# Minibinder mutations at a helical face of 7,8-dihydroneopterin aldolase

The site on 7,8-dihydroneopterin aldolase from a Gemmatimonadota bacterium posed a problem of mixed chemistry. Alanines and valines formed an apolar patch across neighboring helices, bordered by acidic side chains, arginines and a phenylalanine. A binder had to cover this patch while accommodating charges of both signs.

Target sequence: MQCEGPDVDRIILPEMPLRARVGVSAEERASEQEIFVDVELGLDLRPAGTSDDFGLTVDYEAVCEAVAAVARSRPFALIEAIAEECARVVLTAFAVEEVRVRVRKPGALRSRGVPYAAVEVLRRRG

The starting design was a 65-residue minibinder that faced the site with its second and third helices: DEEEMIKKIIKIIKEYPDNPDAQIALDILIAFMRRAKKKKRKSKSIKKVLKGLYNLLKSIREEQQ

Computed backbone of the complex, before any changes:
């Protein structure tokens, strides 16, 4: 079945360095750690692009501020929860059709020689 | 009117001071308005962000009923 949606234009906000209290153990959640968040915003960019009108696009600096605010909002056990909350806030507060969020936690698997653990979620309006 | 929207947003935030979404909305509002003032953003683009913050805050009220 061909039920995949069509490709949609994207705004790409790569590798936002953020501070978050995250980890399954209470010891990990007691202190801030650096994480990296990528966000892709799916929306039709033609109205803004053809008119050169800032009012017709999404204020992606405001999206970065929203993502940072999520990271500071509380301790999290899971980077999956950070990713989910970022997606929810972005879809609720910004006029986008979809959002892709990737959260990367450096050093989470260092003992295994893996440089980081990451999760990625895709969420759509509707 | 931008100032009325901001007052509505702040009023809701004050009603739910410990709610994580209220804290998120406040952080966004402060950072955005500081930057929008510095960059002299147009009223229409400011209103879009403020409406989005209000949408986030509406879910708090629905949750609390």
């Amino acid at each position: 079945m061909q039920c995949e949606g069509p490709d949609v234009d994207r705004i790409i906000l790569p590798e936002m360095p953020l501070r978050a209290r995250v980890g399954v153990s209470a010891e990990e959640r007691a202190s801030e750690q650096e994480i990296f968040v990528d966000v892709e915003l799916g929306l039709d960019l033609r109205p803004a692009g053809t008119s050169d009108d800032f009012g017709l696009t999404v204020d992606y600096e405001a999206v970065c501020e929203a993502v940072a605010a999520v990271a500071r909002s509380r301790p999290f056990a899971l980077i999956e929860a950070i990713a989910e909350e970022c997606a929810r806030v972005v879809l609720t507060a910004f006029a986008v059709e979809e959002v892709r969020v990737r959260v990367r936690k450096p050093g989470a698997l260092r003992s295994r020689g893996v440089p980081y653990a990451a999760v990625e979620v895709l969420r759509r309006r509707g | 009117d931008e100032e009325e929207m901001i007052k509505k947003i702040i009023k809701i935030i004050k009603e739910y001071p410990d709610n994580p979404d209220a804290q998120i909305a406040l952080d966004i509002l402060i950072a955005f308005m500081r930057r929008a003032k510095k960059k002299k953003r147009k009223s229409k683009s400011i209103k879009k962000v403020l409406k989005g913050l209000y949408n986030l805050l509406k879910s708090i009220r629905e949750e609390q009923q």

All structures and binding outcomes here were computed predictions, not measurements. Each variant was built on the best design so far, called the incumbent, and compared with it. Mutations always refer to the binder.

## The apolar patch

The first variant changed leucine 56 to alanine in helix 3, where the leucine had packed against target Val89 and Thr92. The predicted interface was far worse than the incumbent's, and no reliable binding pose emerged. A methyl group probably could not reach the surface that the leucine had covered.

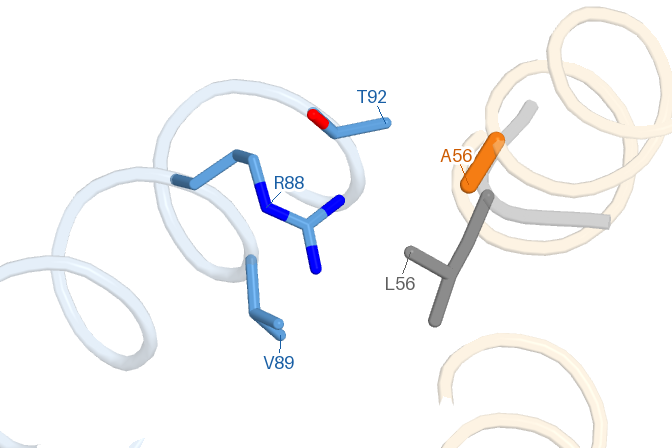
Leucine 56 to alanine near target Arg88, Val89 and Thr92, with the old side chain gray, the new one orange and target residues blue. Dashes in these pictures mark polar contacts in a single prediction; the text counts only contacts that most of the models share.

The next variant combined isoleucine 24 to tyrosine, arginine 35 to methionine and serine 45 to threonine. Ile24 had rested on target Ala69, Val70, Ser73 and Val89, Arg35 had formed salt bridges with target Asp59, Glu61 and Glu65, and Ser45 had touched target Phe54. Predicted affinity fell sharply, and the binder could not be placed with confidence. Crowding by the tyrosine and loss of the arginine's charge were both plausible causes, but could not be separated.

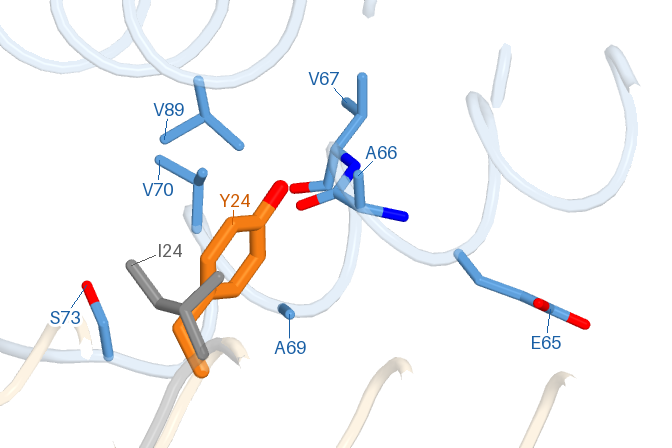
Isoleucine 24 to tyrosine, overlaid on the incumbent's pose near target Ala69, Val70, Ser73 and Val89.

Isoleucine 24 to alanine, made alone, shortened the helix 2 side chain that lay on that same apolar patch. Relative to the incumbent, it greatly weakened the modelled association and left no dependable pose. The isoleucine's bulk was probably needed to fill the space between the target's helices and exclude water.

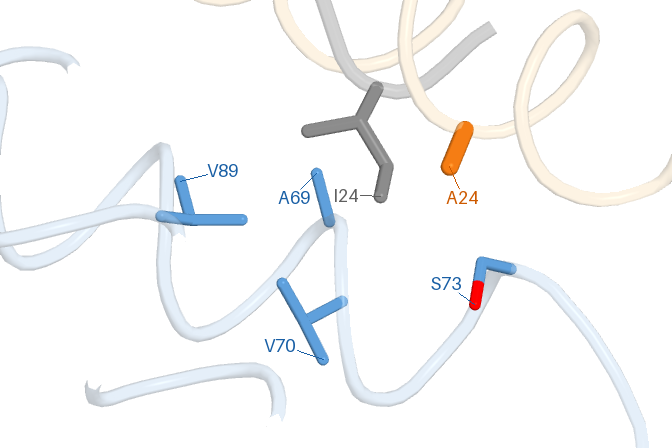
Isoleucine 24 to alanine beside target Ala69, Val70, Ser73 and Val89.

Isoleucine 24 to threonine was then combined with phenylalanine 32 to tryptophan and valine 49 to proline. Unlike Ile24, binder Phe32 and Val49 had only grazed the target, around its Asp59 and Ala62. The variant was predicted to be a poorer binder than the incumbent, with an uncertain pose. Threonine offered less apolar surface and proline could have distorted helix 3, but no single mutation could be blamed.

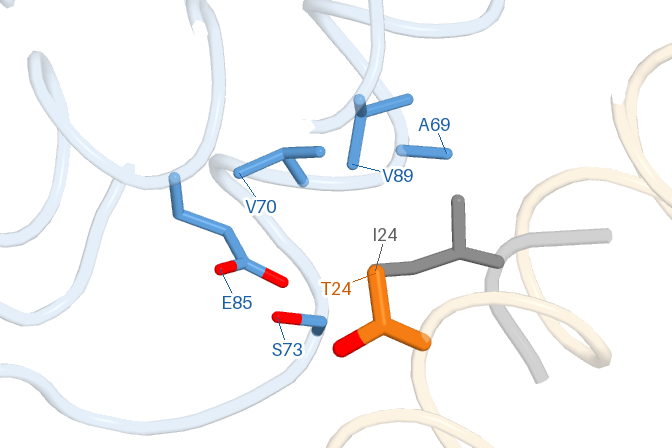
Isoleucine 24 to threonine beside target Ala69, Val70, Ser73 and Val89.

## The rim near target Phe54 and Arg72

Serine 45 to aspartate altered a residue near the start of helix 3 that had packed against target Phe54. The mutation pushed predicted binding upward, and this variant became the incumbent. Asp45 still lay against the same ring, so the contacts did not explain the gain. A negative charge often stabilizes the first turn of a helix, and may have done so in this lysine-rich stretch.

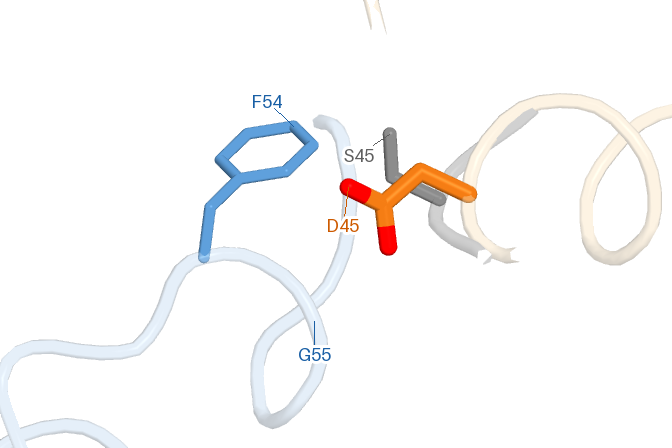
Serine 45 to aspartate beside target Phe54 and Gly55.

Aspartate 27 to glutamate lengthened a helix 2 residue that had touched target Ala69 and formed a salt bridge with target Arg72. The modelled interface was about as good as the incumbent's, and the mutation was not kept. Glu27 preserved both contacts, suggesting that the flexible arginine could meet a carboxylate at either length.

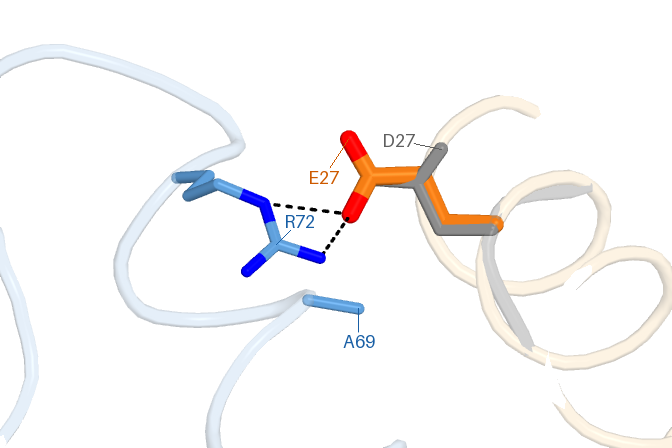
Aspartate 27 to glutamate beside target Ala69 and Arg72.

Aspartate 18 to glutamate fell in the loop before helix 2, where the aspartate had no persistent target contact. Predicted affinity stayed about the same, and the incumbent was retained. Glu18 also remained clear of the target, as might be expected of a conservative exchange outside the interface.

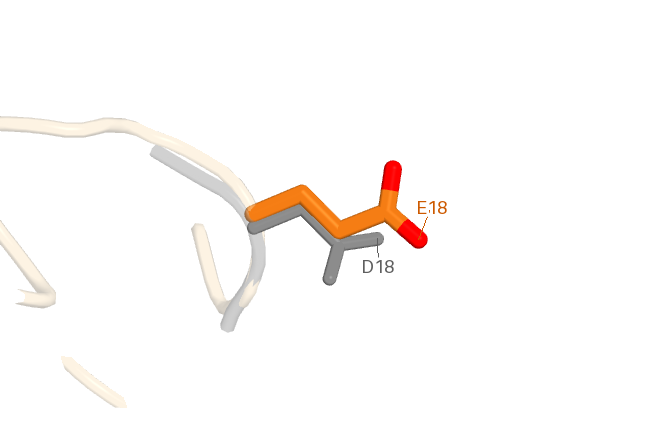
Aspartate 18 to glutamate, with no target residue close enough to be drawn.

## The face of helix 2 and the surrounding scaffold

Alanine 31 to isoleucine enlarged a helix 2 residue that had packed against target Glu65. Relative to the incumbent, the modelled association was far weaker, and no credible pose was found. The two helices probably approached too closely here to admit a branched side chain.

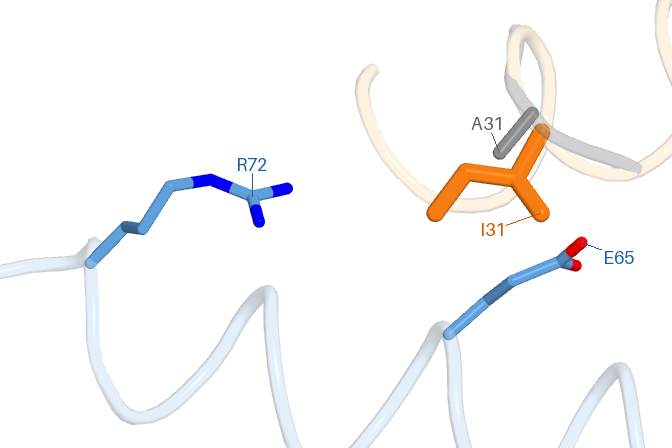
Alanine 31 to isoleucine, overlaid on the incumbent's pose near target Glu65 and Arg72.

Another variant joined isoleucine 24 to phenylalanine, arginine 35 to proline and leucine 56 to histidine. Ile24 and Leu56 had covered the patch around target Val89, while Arg35 had paired with target Asp59, Glu61 and Glu65. This was likely a much poorer binder than the incumbent, and its placement was unresolved. The rings may have fitted the patch badly, and proline both removed a charge and risked kinking helix 2. Their individual effects remained unknown.

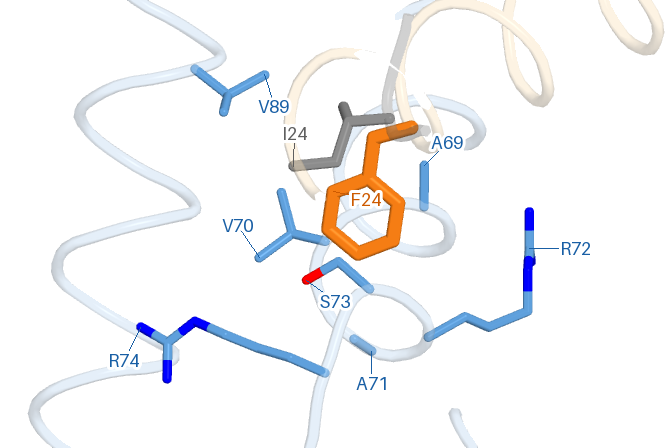
Isoleucine 24 to phenylalanine, overlaid on the incumbent's pose near target Ala69, Val70, Ser73 and Val89.

Glutamate 3 to lysine reversed a charge in helix 1, at a position with no lasting target contact. Predicted binding barely moved, and the mutation was not carried forward. Lys3 made no steady contact either, so the charge was probably too remote to matter.

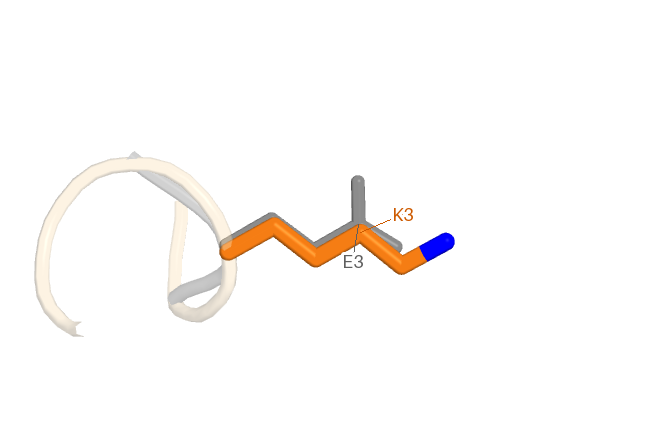
Glutamate 3 to lysine, with no target residue within drawing range.

Isoleucine 24 to glutamate, phenylalanine 32 to arginine and leucine 56 to glutamate were introduced together. Ile24 and Leu56 had both packed on target Val89 and its neighbors, whereas Phe32 had only brushed target Asp59, Ala62 and Glu65. The computed interface was far worse than the incumbent's, with no trustworthy pose. Stripping water from two carboxylates to bury them on an apolar surface was a likely cost, although the arginine may have contributed.

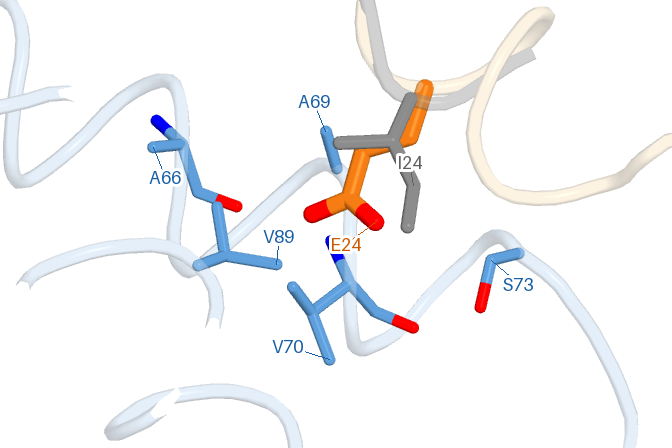
Isoleucine 24 to glutamate, overlaid on the incumbent's pose near target Ala69, Val70, Ser73 and Val89.

## Polar contacts at the two ends of the site

Lysine 48 to threonine replaced a helix 3 residue that had hydrogen-bonded to the backbone of target Gly55 and Thr57. Predicted affinity went down, and the lysine was retained. Thr48 made no steady target contact, presumably because it was too short to reach the backbone carbonyls available to a lysine.

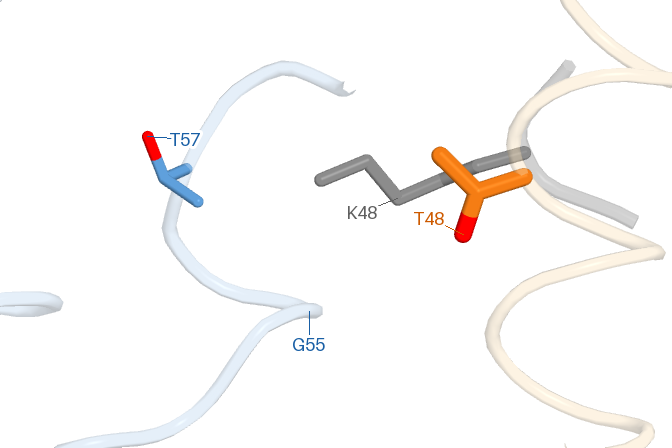
Lysine 48 to threonine near target Gly55 and Thr57.

The following variant carried aspartate 1 to glycine, aspartate 21 to threonine and lysine 38 to arginine. Only Asp21, early in helix 2, had engaged the target consistently, forming a salt bridge with its Arg88 while lying close to its like-charged Glu85. Relative to the incumbent, the mutations greatly strengthened the modelled association, and all three were carried forward. Thr21 hydrogen-bonded to target Arg88, while Gly1 and Arg38 had no stable target contacts. Relieving repulsion from target Glu85 while keeping a bond to the arginine was a plausible explanation, but no variant isolated the threonine.

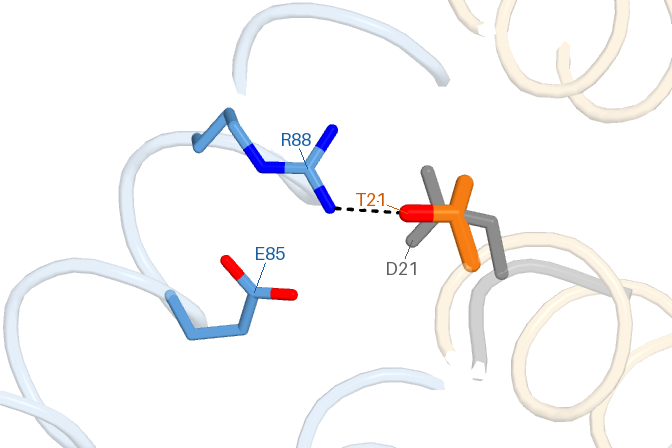
Aspartate 21 to threonine beside target Glu85 and Arg88.

## Helix 2 along the acidic ridge and the neighboring helix 3

Alanine 31 to glycine removed the methyl group that had rested against target Glu65. The variant was predicted to be a poorer binder than the new incumbent. Gly31 scarcely reached that glutamate, and binder Arg41 lost its salt bridge with target Glu61. Glycine probably gave up packing and loosened the helix. Together with the isoleucine result, this suggested a space suited to a methyl group.

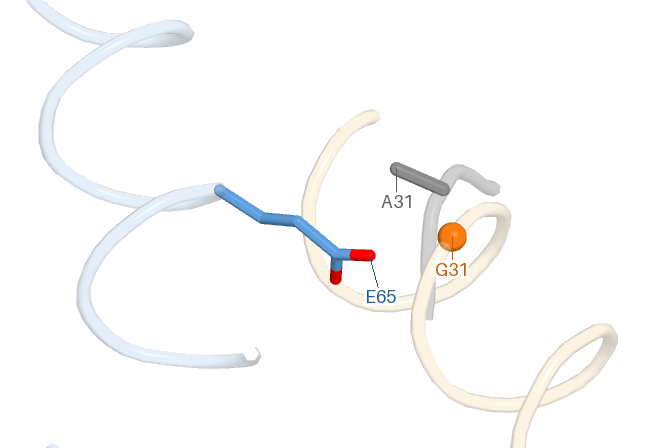
Alanine 31 to glycine beside target Glu65.

Lysine 39 to arginine exchanged a residue late in helix 2 that had formed a salt bridge with target Glu61. Predicted binding was essentially unmoved, and the incumbent stood. Arg39 kept the bridge, while binder Arg41 lost its own to the same glutamate. The two arginines may have competed for one partner.

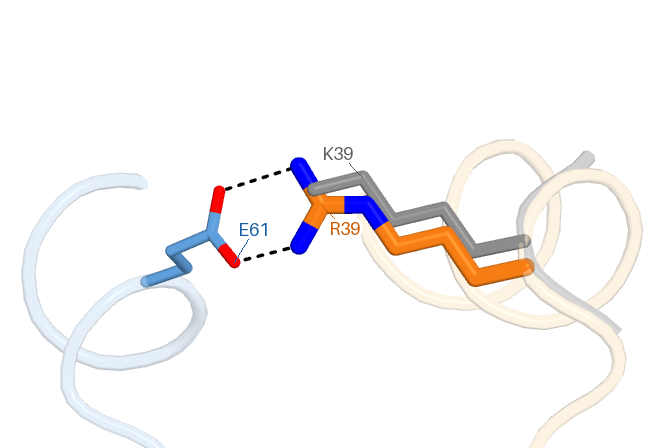
Lysine 39 to arginine beside target Glu61.

Isoleucine 28 to lysine was combined with arginine 41 to phenylalanine and glutamate 63 to arginine. Ile28 had packed on target Ala66, the loop residue Arg41 had paired with target Glu61, and Glu63 had lightly touched target Arg88. The predicted interface was far worse than the incumbent's and yielded no reliable pose. Each mutation had a possible cost: a buried charge at position 28, a lost salt bridge at 41, and repulsion from target Arg88 at 63.

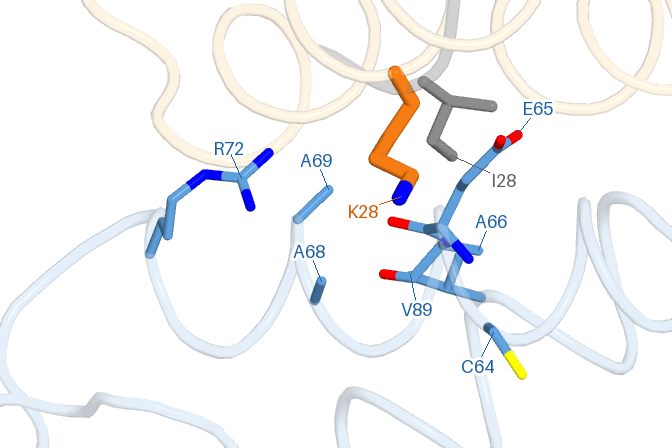
Isoleucine 28 to lysine, overlaid on the incumbent's pose near target Glu65, Ala66 and Ala69.

A further variant combined lysine 8 to glutamate, alanine 31 to glycine and serine 59 to glutamine. Lys8 had no steady target contact, Ala31 had packed on target Glu65, and Ser59 had skimmed target Arg88 and Thr92. Predicted affinity declined. Binder Gln59 hydrogen-bonded to both its target neighbors and packed on Thr92, and the backbone of binder Phe32 gained a hydrogen bond to target Glu65, which Gly31 hardly touched. Because the glycine had been unfavorable alone, it was the likeliest cause, and the added bonds did not rescue the variant.

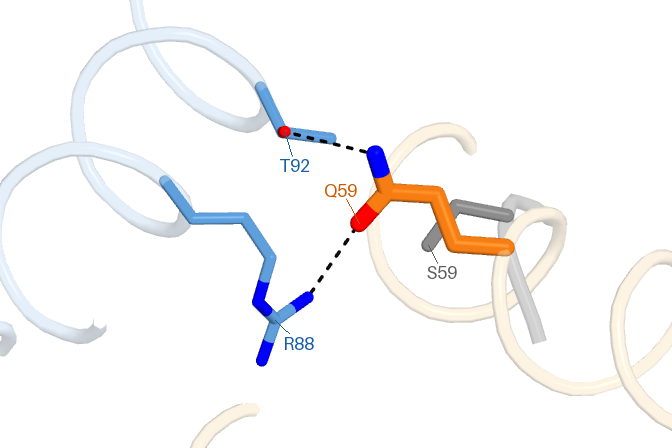
Serine 59 to glutamine beside target Arg88 and Thr92.

Aspartate 27 to asparagine, phenylalanine 32 to tyrosine and leucine 56 to glutamate were also tested together. Asp27 had contacted target Ala69 and Arg72, Phe32 had lain at the fringe near target Ala62, and Leu56 had packed on target Val89 and Thr92. Relative to the incumbent, the modelled association weakened severely, leaving the pose undetermined. A carboxylate on the apolar patch and loss of the salt bridge to target Arg72 were both possible causes.

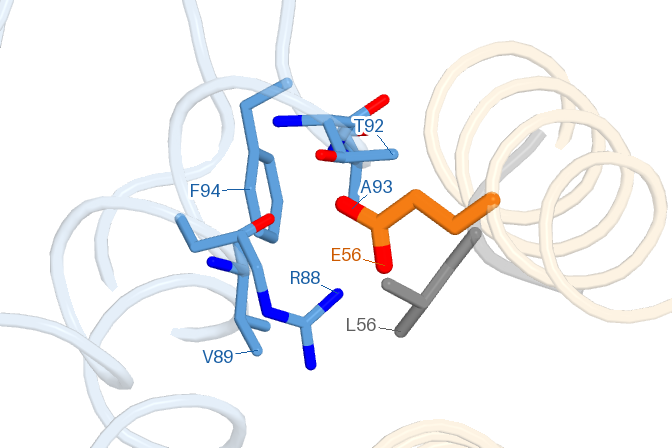
Leucine 56 to glutamate, overlaid on the incumbent's pose near target Arg88, Val89 and Thr92.

## The interface as a whole

The best design carried serine 45 to aspartate, aspartate 1 to glycine, aspartate 21 to threonine and lysine 38 to arginine. It was predicted to bind far better than the starting design, with a confidently modelled interface.

Final sequence: GEEEMIKKIIKIIKEYPDNPTAQIALDILIAFMRRAKRKKRKSKDIKKVLKGLYNLLKSIREEQQ

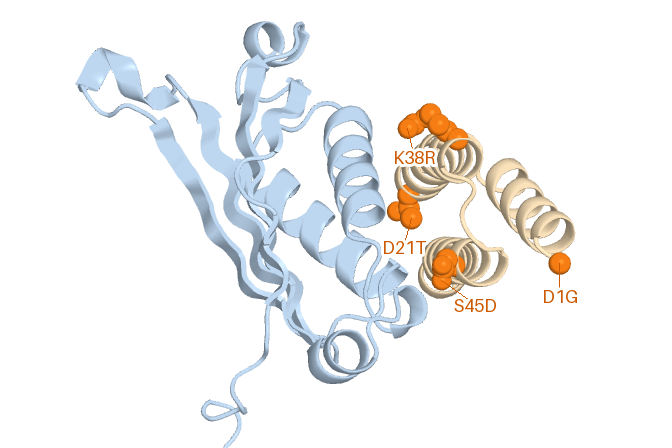
The final complex, with the target pale blue, the binder pale orange and side chains that differ from the start shown as orange spheres.

The predictions favored substantial aliphatic side chains over the target's apolar patch: binder Ile24 on Ala69, Val70, Ser73 and Val89, and binder Leu56 on Val89 and Thr92. Binder Ile28 extended this packing to target Ala66, although it was never mutated alone. At binder position 31, facing target Glu65, alanine was preferred to both glycine and isoleucine.

Around this core, the favored design matched the target's local charges. Binder Arg35, Lys39 and Arg41 met the acidic ridge of target Asp59, Glu61 and Glu65, binder Lys44 paired with target Asp53, and binder Lys48 supplied a long donor to the target backbone. Either acidic residue served at position 27, opposite target Arg72, and aspartate was preferred to serine at position 45, beside target Phe54. Where target Glu85 and Arg88 lay together, the best design presented a neutral hydrogen-bonding residue, Thr21, though its benefit was inferred from a combined mutation.

The predictions argued against shrinking Ile24 or Leu56, changing the size of Ala31 or shortening Lys48. Less directly, the combined variants disfavored charged or aromatic replacements over the apolar patch and prolines within the contacting helices.